# Fitting a minibinder to a phage-like protein from Bacillales

How does a small protein hold on to a surface where oily, polar and charged side chains lie side by side? Covering nonpolar groups is generally favorable, but any polar group that loses its water needs a new partner. That is the problem at this site on a phage-like protein from Bacillales, where helices and loops face an 82-residue helical minibinder.

Target sequence: MKLVLRINGKPKTFTVSFVSGRMLRKTLEISKNTNFNNVTLEALDTLVEFVVELFEKQFTVDEFYDGIEADKLLQSVMDCIYQVTGKAAKALEPLSDPNA

Starting binder sequence: SPPTPEEREAVRRGYEGAKRAYEALAQALREMGEEGAEELAMFNRMFELFERSMAEAESAQEAVNTGRMFRAVFATRLREVQ

Predicted starting complex, target first:
């Protein structure tokens, strides 16, 4: 998965291909504990910390907030969540398939 | 203790909201034909994860929150496809 942030006035692309079991666990905790109909500042900070950890701390929380376009912030978070949940869904497939 | 009727209704509405968002996204991806097929397969698996997460919720509030998150995931991607 990819994320583009403006760092020192220039666009920089960050990538990550490895998603740990810890990140899956955090995504499921977010699903249980976050009201996405009313994202508070505290919830937003939690979501951004999740993105920073997902990208293996290649950037800081401050660099994310400073480098992301405001209208892309929530979309970028949701894209990360969708990618992690897709990997989690794939992990369930072998247990449900009688031919696996 | 078992959930109240009001709590059961809130959970049902949350599930139906997420399901409607998924169905709209799945239809949009099917209309893309082969270009949307891999993504559609991934979102079908994500809907299964959503349903398991709803069934495993330990409270009505956890189920409602789960429905809201998955609805947001599906709706966000649908907006990008359209």
């Amino acid at each position: 998965m990819k994320l583009v942030l403006r760092i020192n006035g220039k666009p920089k692309t960050f990538t990550v291909s490895f998603v740990s079991g810890r990140m899956l666990r955090k995504t499921l905790e977010i699903s249980k504990n976050t009201n996405f109909n009313n994202v508070t500042l505290e919830a937003l900070d939690t979501l951004v910390e999740f993105v920073v950890e997902l990208f293996e701390k290649q950037f800081t929380v401050d660099e994310f907030y400073d480098g992301i376009e405001a209208d892309k912030l929530l979309q970028s978070v949701m894209d990360c969540i969708y990618q992690v949940t897709g990997k989690a869904a794939k992990a369930l497939e072998p247990l449900s398939d009688p031919n696996a | 203790s078992p959930p109240t009727p009001e709590e059961r209704e809130a959970v049902r509405r949350g599930y139906e909201g997420a399901k409607r968002a998924y169905e709209a996204l799945a239809q949009a991806l099917r209309e893309m034909g082969e270009e949307g097929a891999e993504e559609l397969a991934m979102f079908n698996r994500m809907f299964e994860l959503f349903e398991r997460s709803m069934a495993e919720a330990e409270s009505a509030q956890e189920a409602v929150n789960t429905g809201r998150m998955f609805r947001a995931v599906f709706a966000t991607r649908l907006r990008e496809v359209q």

All structures and effects described here are computed from a structural model, so they are plausible predictions that no experiment has checked. Each variant is compared with the reference, the best design so far, which at first is the starting binder.

## Variant 1

What does N to H at position 65, in the binder's third helix, do?

Prediction: Binding is expected to weaken, and the starting binder remains the reference. Histidine replaces a small amide with a bulkier ring. Neither design can be placed reliably on the target, so contacts cannot explain the loss.

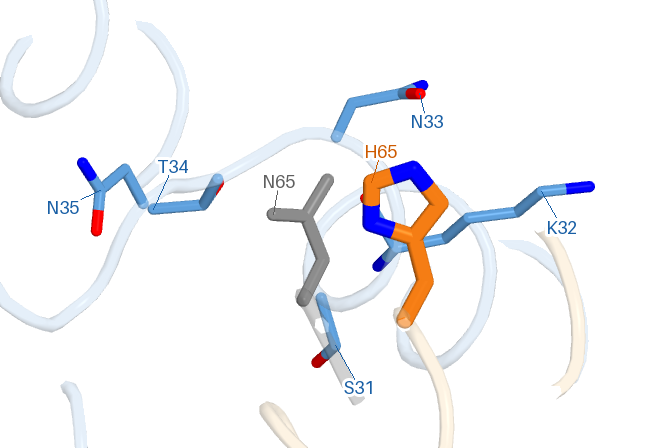
N to H at position 65 beside target residues S31 to N35, with the old side chain gray, the new one orange and the target's residues blue. Throughout, dashed lines are the polar contacts of just the one model drawn; the text counts only contacts that most of the models share.

## Variant 2

How does R to H at position 52, in the second helix, fare?

Prediction: Computed affinity is essentially unchanged, and the reference stays. The histidine, shorter than arginine and mostly uncharged, finds no consistent partner on the target, and the starting binder offers no dependable arrangement for comparison.

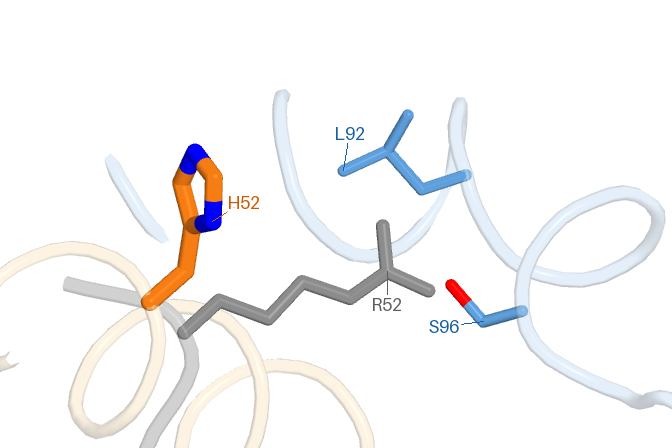
R to H at position 52, with target L92 and S96.

## Variant 3

What follows from T to I at position 66, in the third helix?

Prediction: Modelled affinity increases, and this variant becomes the reference. The binder now takes up a defined position, with I66 resting against target S31 and K32 and forming a backbone-to-backbone hydrogen bond with S31.

Isoleucine keeps threonine's branched shape but trades its hydroxyl for more hydrocarbon. Since the hydrogen bond uses only backbone atoms, the side chain probably contributes nonpolar packing that helps hold the two backbones together.

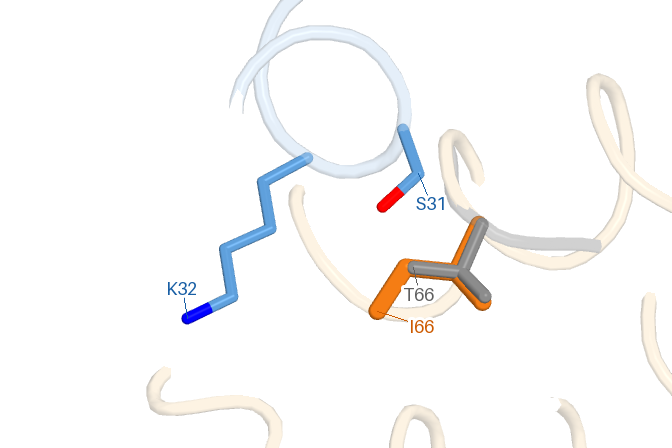
T to I at position 66, with target S31 and K32.

## Variant 4

What if the same site changes again, I to N at position 66?

Prediction: Computed affinity decreases sharply, so I66 is kept. Where isoleucine lies against target S31 and K32, asparagine leaves the binder without a settled placement. Polar threonine and asparagine both do worse than isoleucine, which suggests that this spot favors a hydrophobic side chain.

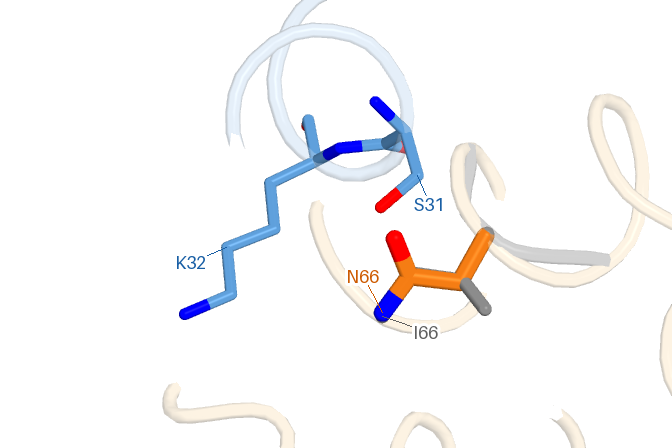
I to N at position 66, overlaid on the reference pose, with target S31 and K32.

## Variant 5

How does the binder respond to R to L at position 71, in its third helix?

Prediction: The mutation is predicted to weaken binding greatly and is dropped. In the reference, R71 hydrogen-bonds to N37 in a target loop. Leucine's side chain cannot form that bond, which may be why the modelled complex becomes uncertain.

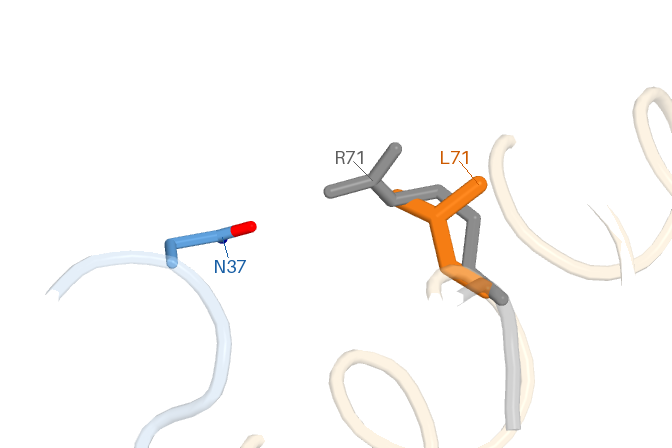
R to L at position 71, with target N37.

## Variant 6

What is the effect of A to V at position 72, one step along that helix?

Prediction: Modelled affinity decreases steeply, and A72 stays. Its methyl group sits against target M78, whereas the valine variant has no reliable fit. A branched side chain may crowd this spot, and valine is also less suited to helices than alanine.

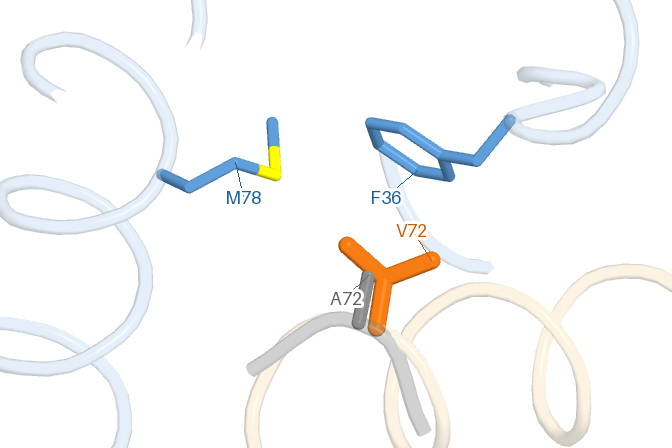
A to V at position 72, with target F36 and M78.

## Variant 7

What comes of E to K at position 62, early in the third helix?

Prediction: Binding is expected to weaken greatly, so the reference holds. Binder E62 lies against target K32, and with lysine no clear docking emerges. Placing one positive charge beside another is a plausible cause, although the original contact is modelled as packing and not as a salt bridge.

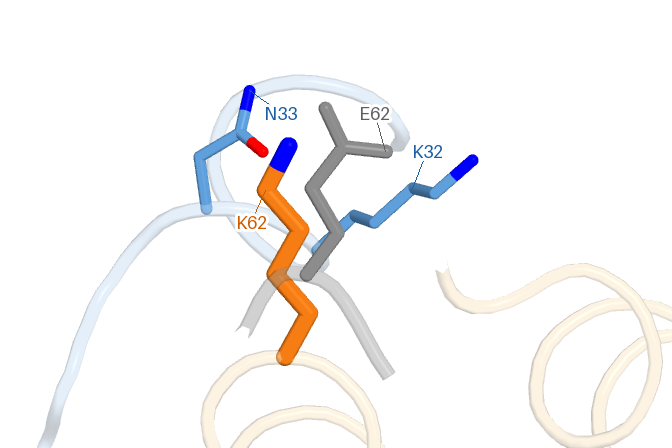
E to K at position 62, with target K32 and N33.

## Variant 8

How does M to W at position 42, in the second helix, affect the design?

Prediction: There is a large decrease in computed affinity, and M42 is retained. Methionine nestles against target Y82 and G86, while the tryptophan variant cannot be positioned with confidence. Glycine lets a neighboring helix approach closely, perhaps too closely for a rigid double ring.

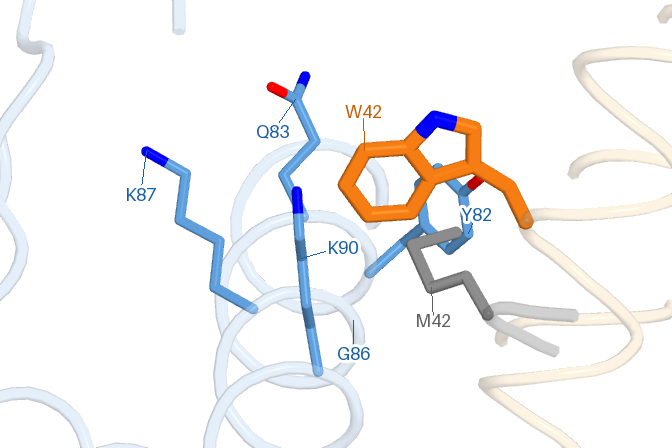
M to W at position 42, with target Y82, Q83, G86, K87 and K90.

## Variant 9

What about V to W at position 73, in the third helix?

Prediction: This mutation is predicted to weaken binding substantially and is not carried forward. Valine touches target M78 and Y82, but tryptophan leaves the binding arrangement unresolved. These neighbors suit nonpolar groups, so the ring's size or shape is the likelier problem.

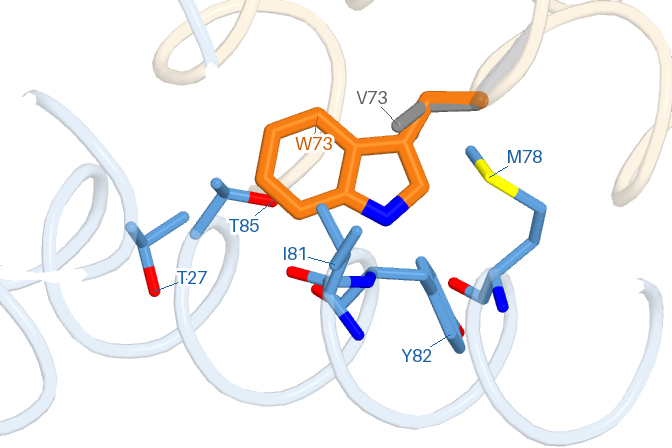
V to W at position 73, overlaid on the reference pose, with target T27, M78, I81, Y82 and T85.

## Variant 10

Where does E to S at position 62, in the third helix, lead?

Prediction: Modelled affinity decreases sharply, and E62 stays. Glutamate's contact with target K32 gives way to an ill-defined complex. Serine is neutral, so repulsion alone cannot explain both losses at this position. Glutamate probably supplies something useful, such as its reach combined with a negative charge near the lysine.

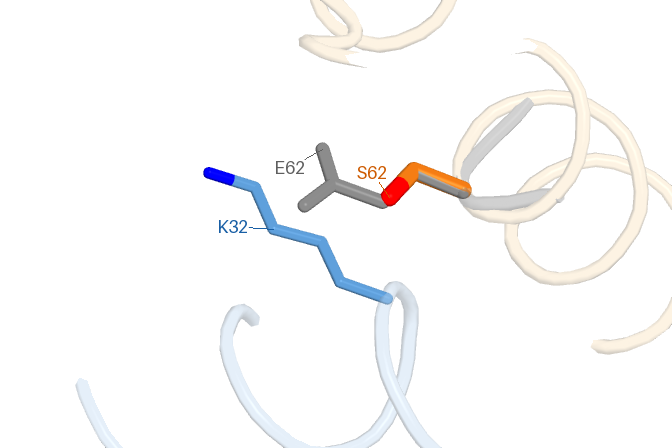
E to S at position 62, overlaid on the reference pose, with target K32.

## Variant 11

What happens with L to D at position 49, in the second helix?

Prediction: Binding is expected to weaken severely, leaving the reference as it is. Binder L49 makes a hydrophobic contact with target L92, and the aspartate variant finds no convincing placement. The likely costs are burying a charge against an oily surface and making the helix less stable.

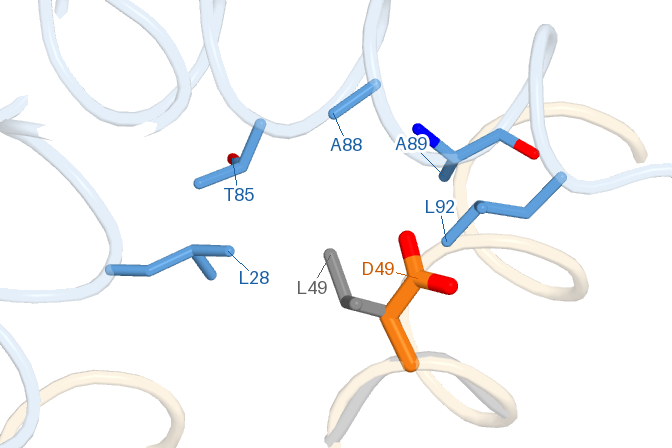
L to D at position 49, overlaid on the reference pose, with target L28, T85, A88, A89 and L92.

## Variant 12

What does V to M at position 73, in the third helix, do?

Prediction: Computed affinity increases greatly, and the new reference carries both I66 and M73. Methionine keeps valine's contacts with target M78 and Y82 and also reaches I81 and T85. Elsewhere, binder M46 settles against target Y82, G86 and A89, while binder A72 eases away from target M78.

Set beside the tryptophan result, this suggests that the patch rewards length with flexibility. An unbranched chain can bend into space that valine cannot reach and a broad ring may not fit.

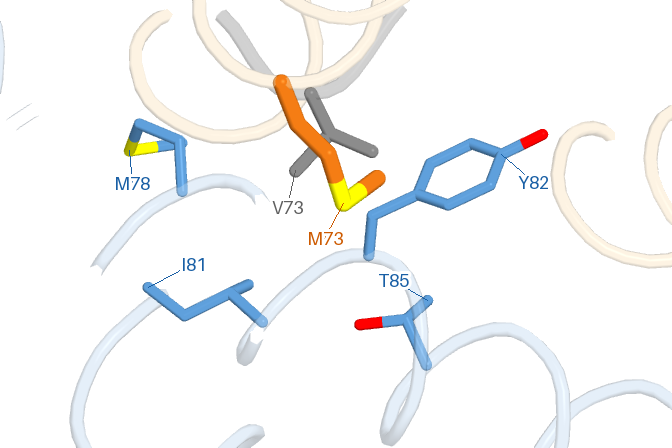
V to M at position 73, with target M78, I81, Y82 and T85.

## Variant 13

How does M to Y at position 42, in the second helix, compare with the reference?

Prediction: Modelled affinity decreases by a wide margin, so M42 remains. Methionine still meets target Y82 and G86, but tyrosine yields no trustworthy arrangement. Both aromatic replacements fare poorly, supporting the idea that this space needs a slender side chain.

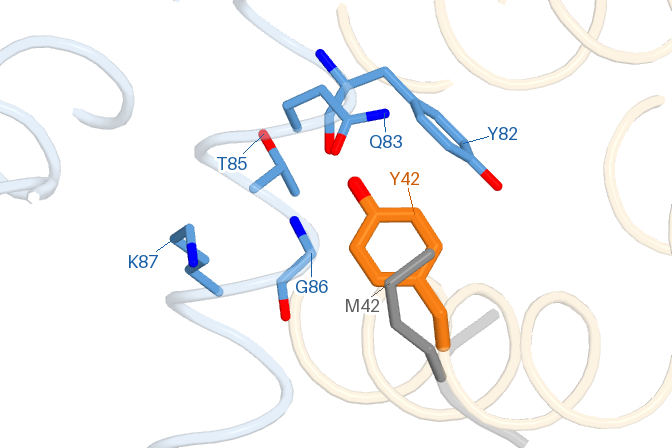
M to Y at position 42, overlaid on the reference pose, with target Y82, Q83, T85, G86 and K87.

## Variant 14

What results from N to Y at position 65, in the third helix?

Prediction: The mutation is predicted to weaken binding greatly, and N65 is kept. Asparagine hydrogen-bonds to the backbone of target K32 and fits against K32 and T34. With tyrosine, the binder's location becomes uncertain. Histidine also loses ground, in the starting binder, so a compact amide seems to suit this edge of the target loop better than a ring.

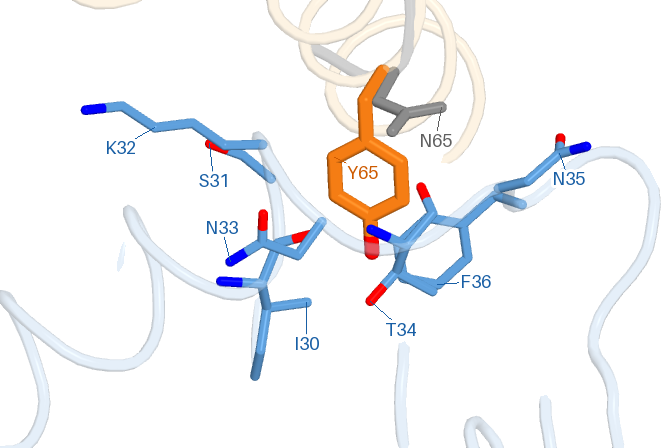
N to Y at position 65, overlaid on the reference pose, with target residues I30 to F36.

## Variant 15

How does M to W at position 69, midway along the third helix, turn out?

Prediction: Computed affinity decreases steeply, and the reference is unchanged. M69 lies among target I30, S31, F36 and I81, linking stretches that are far apart in sequence. The tryptophan variant has no well-defined bound position, perhaps because its ring cannot adapt to these surroundings as methionine does.

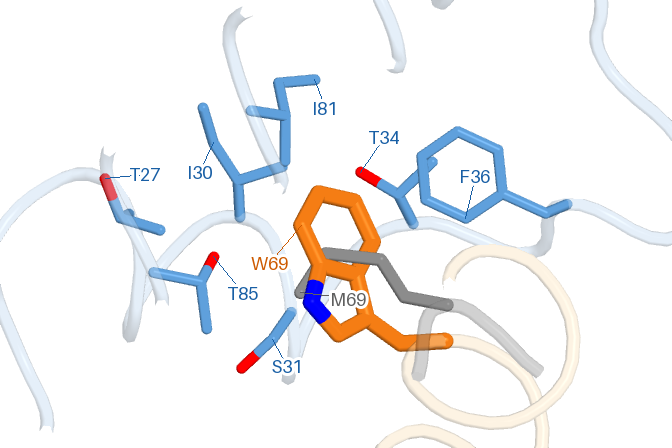
M to W at position 69, with target residues including I30, S31, F36 and I81.

## Variant 16

What is the outcome of A to M at position 72, in the third helix?

Prediction: Binding is expected to weaken greatly, so A72 stays. Alanine now only grazes target F36 and M78, whereas methionine presses against both, and binder R45 gains a salt bridge with target E93. However, binder M46 loses its contact with target A89, as does binder L49 with target L92.

These exchanges do not clearly explain so large a loss. With valine also unfavorable, one inference is that extra bulk here disturbs how the whole binder sits.

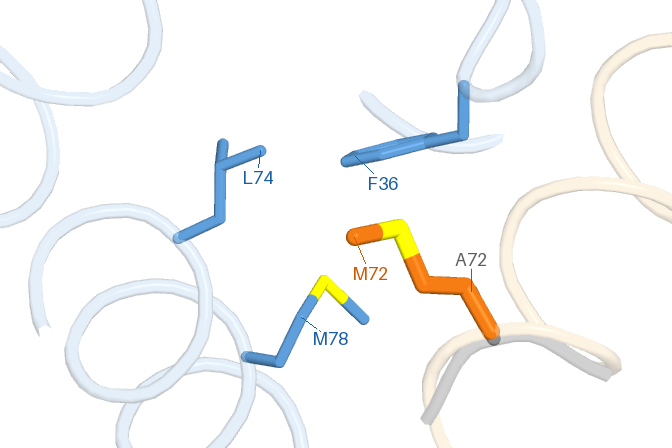
A to M at position 72, with target F36, L74 and M78.

## Variant 17

What follows from R to E at position 45, in the second helix?

Prediction: Modelled affinity decreases sharply, and R45 is retained. Arginine lies along target A89 and E93, while the glutamate variant cannot be docked reliably. The mutation would put a negative charge near target E93, so repulsion is a reasonable explanation.

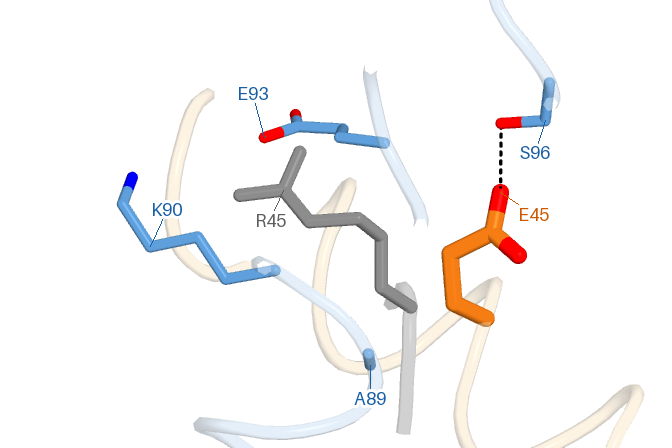
R to E at position 45, with target A89, K90, E93 and S96.

## Variant 18

How does F to L at position 43, in the second helix, fare?

Prediction: The mutation is predicted to strengthen binding greatly and joins the reference. Both phenylalanine and leucine only brush target Y82, so direct contacts do not explain the gain. Elsewhere, binder L25 comes to rest on target Y82 and binder R45 forms a salt bridge with target E93, while binder L49 parts from target L92.

The smaller leucine may let the binder's helices settle differently. The same salt bridge appears in the unfavorable variant 16, so it is unlikely to be the whole explanation.

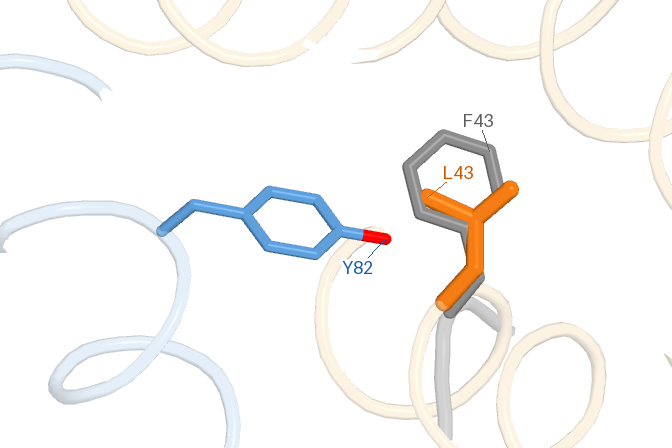
F to L at position 43, with target Y82.

## The resulting design

Variant 18 is the best design overall. It combines T to I at position 66, V to M at position 73 and F to L at position 43. Its predicted affinity is far higher than the starting binder's, and its interface is modelled with confidence.

Final binder sequence: SPPTPEEREAVRRGYEGAKRAYEALAQALREMGEEGAEELAMLNRMFELFERSMAEAESAQEAVNIGRMFRAMFATRLREVQ

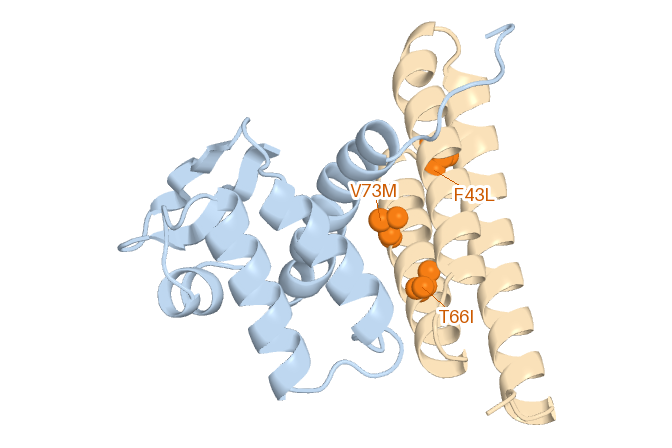
The whole final complex, with the target pale blue, the binder pale orange and the side chains that differ from the start as orange spheres.

## What this target wants from a binder

The predictions favor a nonpolar center built from flexible side chains. On the binder's third helix, M69 meets target I30, S31, F36 and I81, and M73 spans target M78, I81, Y82 and T85. Hydrophobic I66 covers target S31 and K32. From the second helix, M42, M46 and L49 line the target surface between Y82 and A89. Leucine is preferred to phenylalanine at binder position 43, apparently for an indirect reason.

Around that center, the predictions favor matched polar groups: binder N65 at the backbone of target K32, acidic binder E62 beside that lysine, and basic binder R45 opposite target E93. Arginine is also preferred to leucine at binder position 71, although its hydrogen bond is not among the final contacts. Binder E39, R68 and E80 hydrogen-bond to target Y82, N35 and Q75 respectively, but no variant tests their importance, or that of binder M46.

The predictions argue against aromatic rings at binder positions 42, 65, 69 and 73, and against enlarging A72. They also disfavor a polar side chain at 66, an acid at 45 or 49, and removing the acid at 62. Most of these mutations leave the modelled complex uncertain, so the preferences are better supported than the reasons offered for them.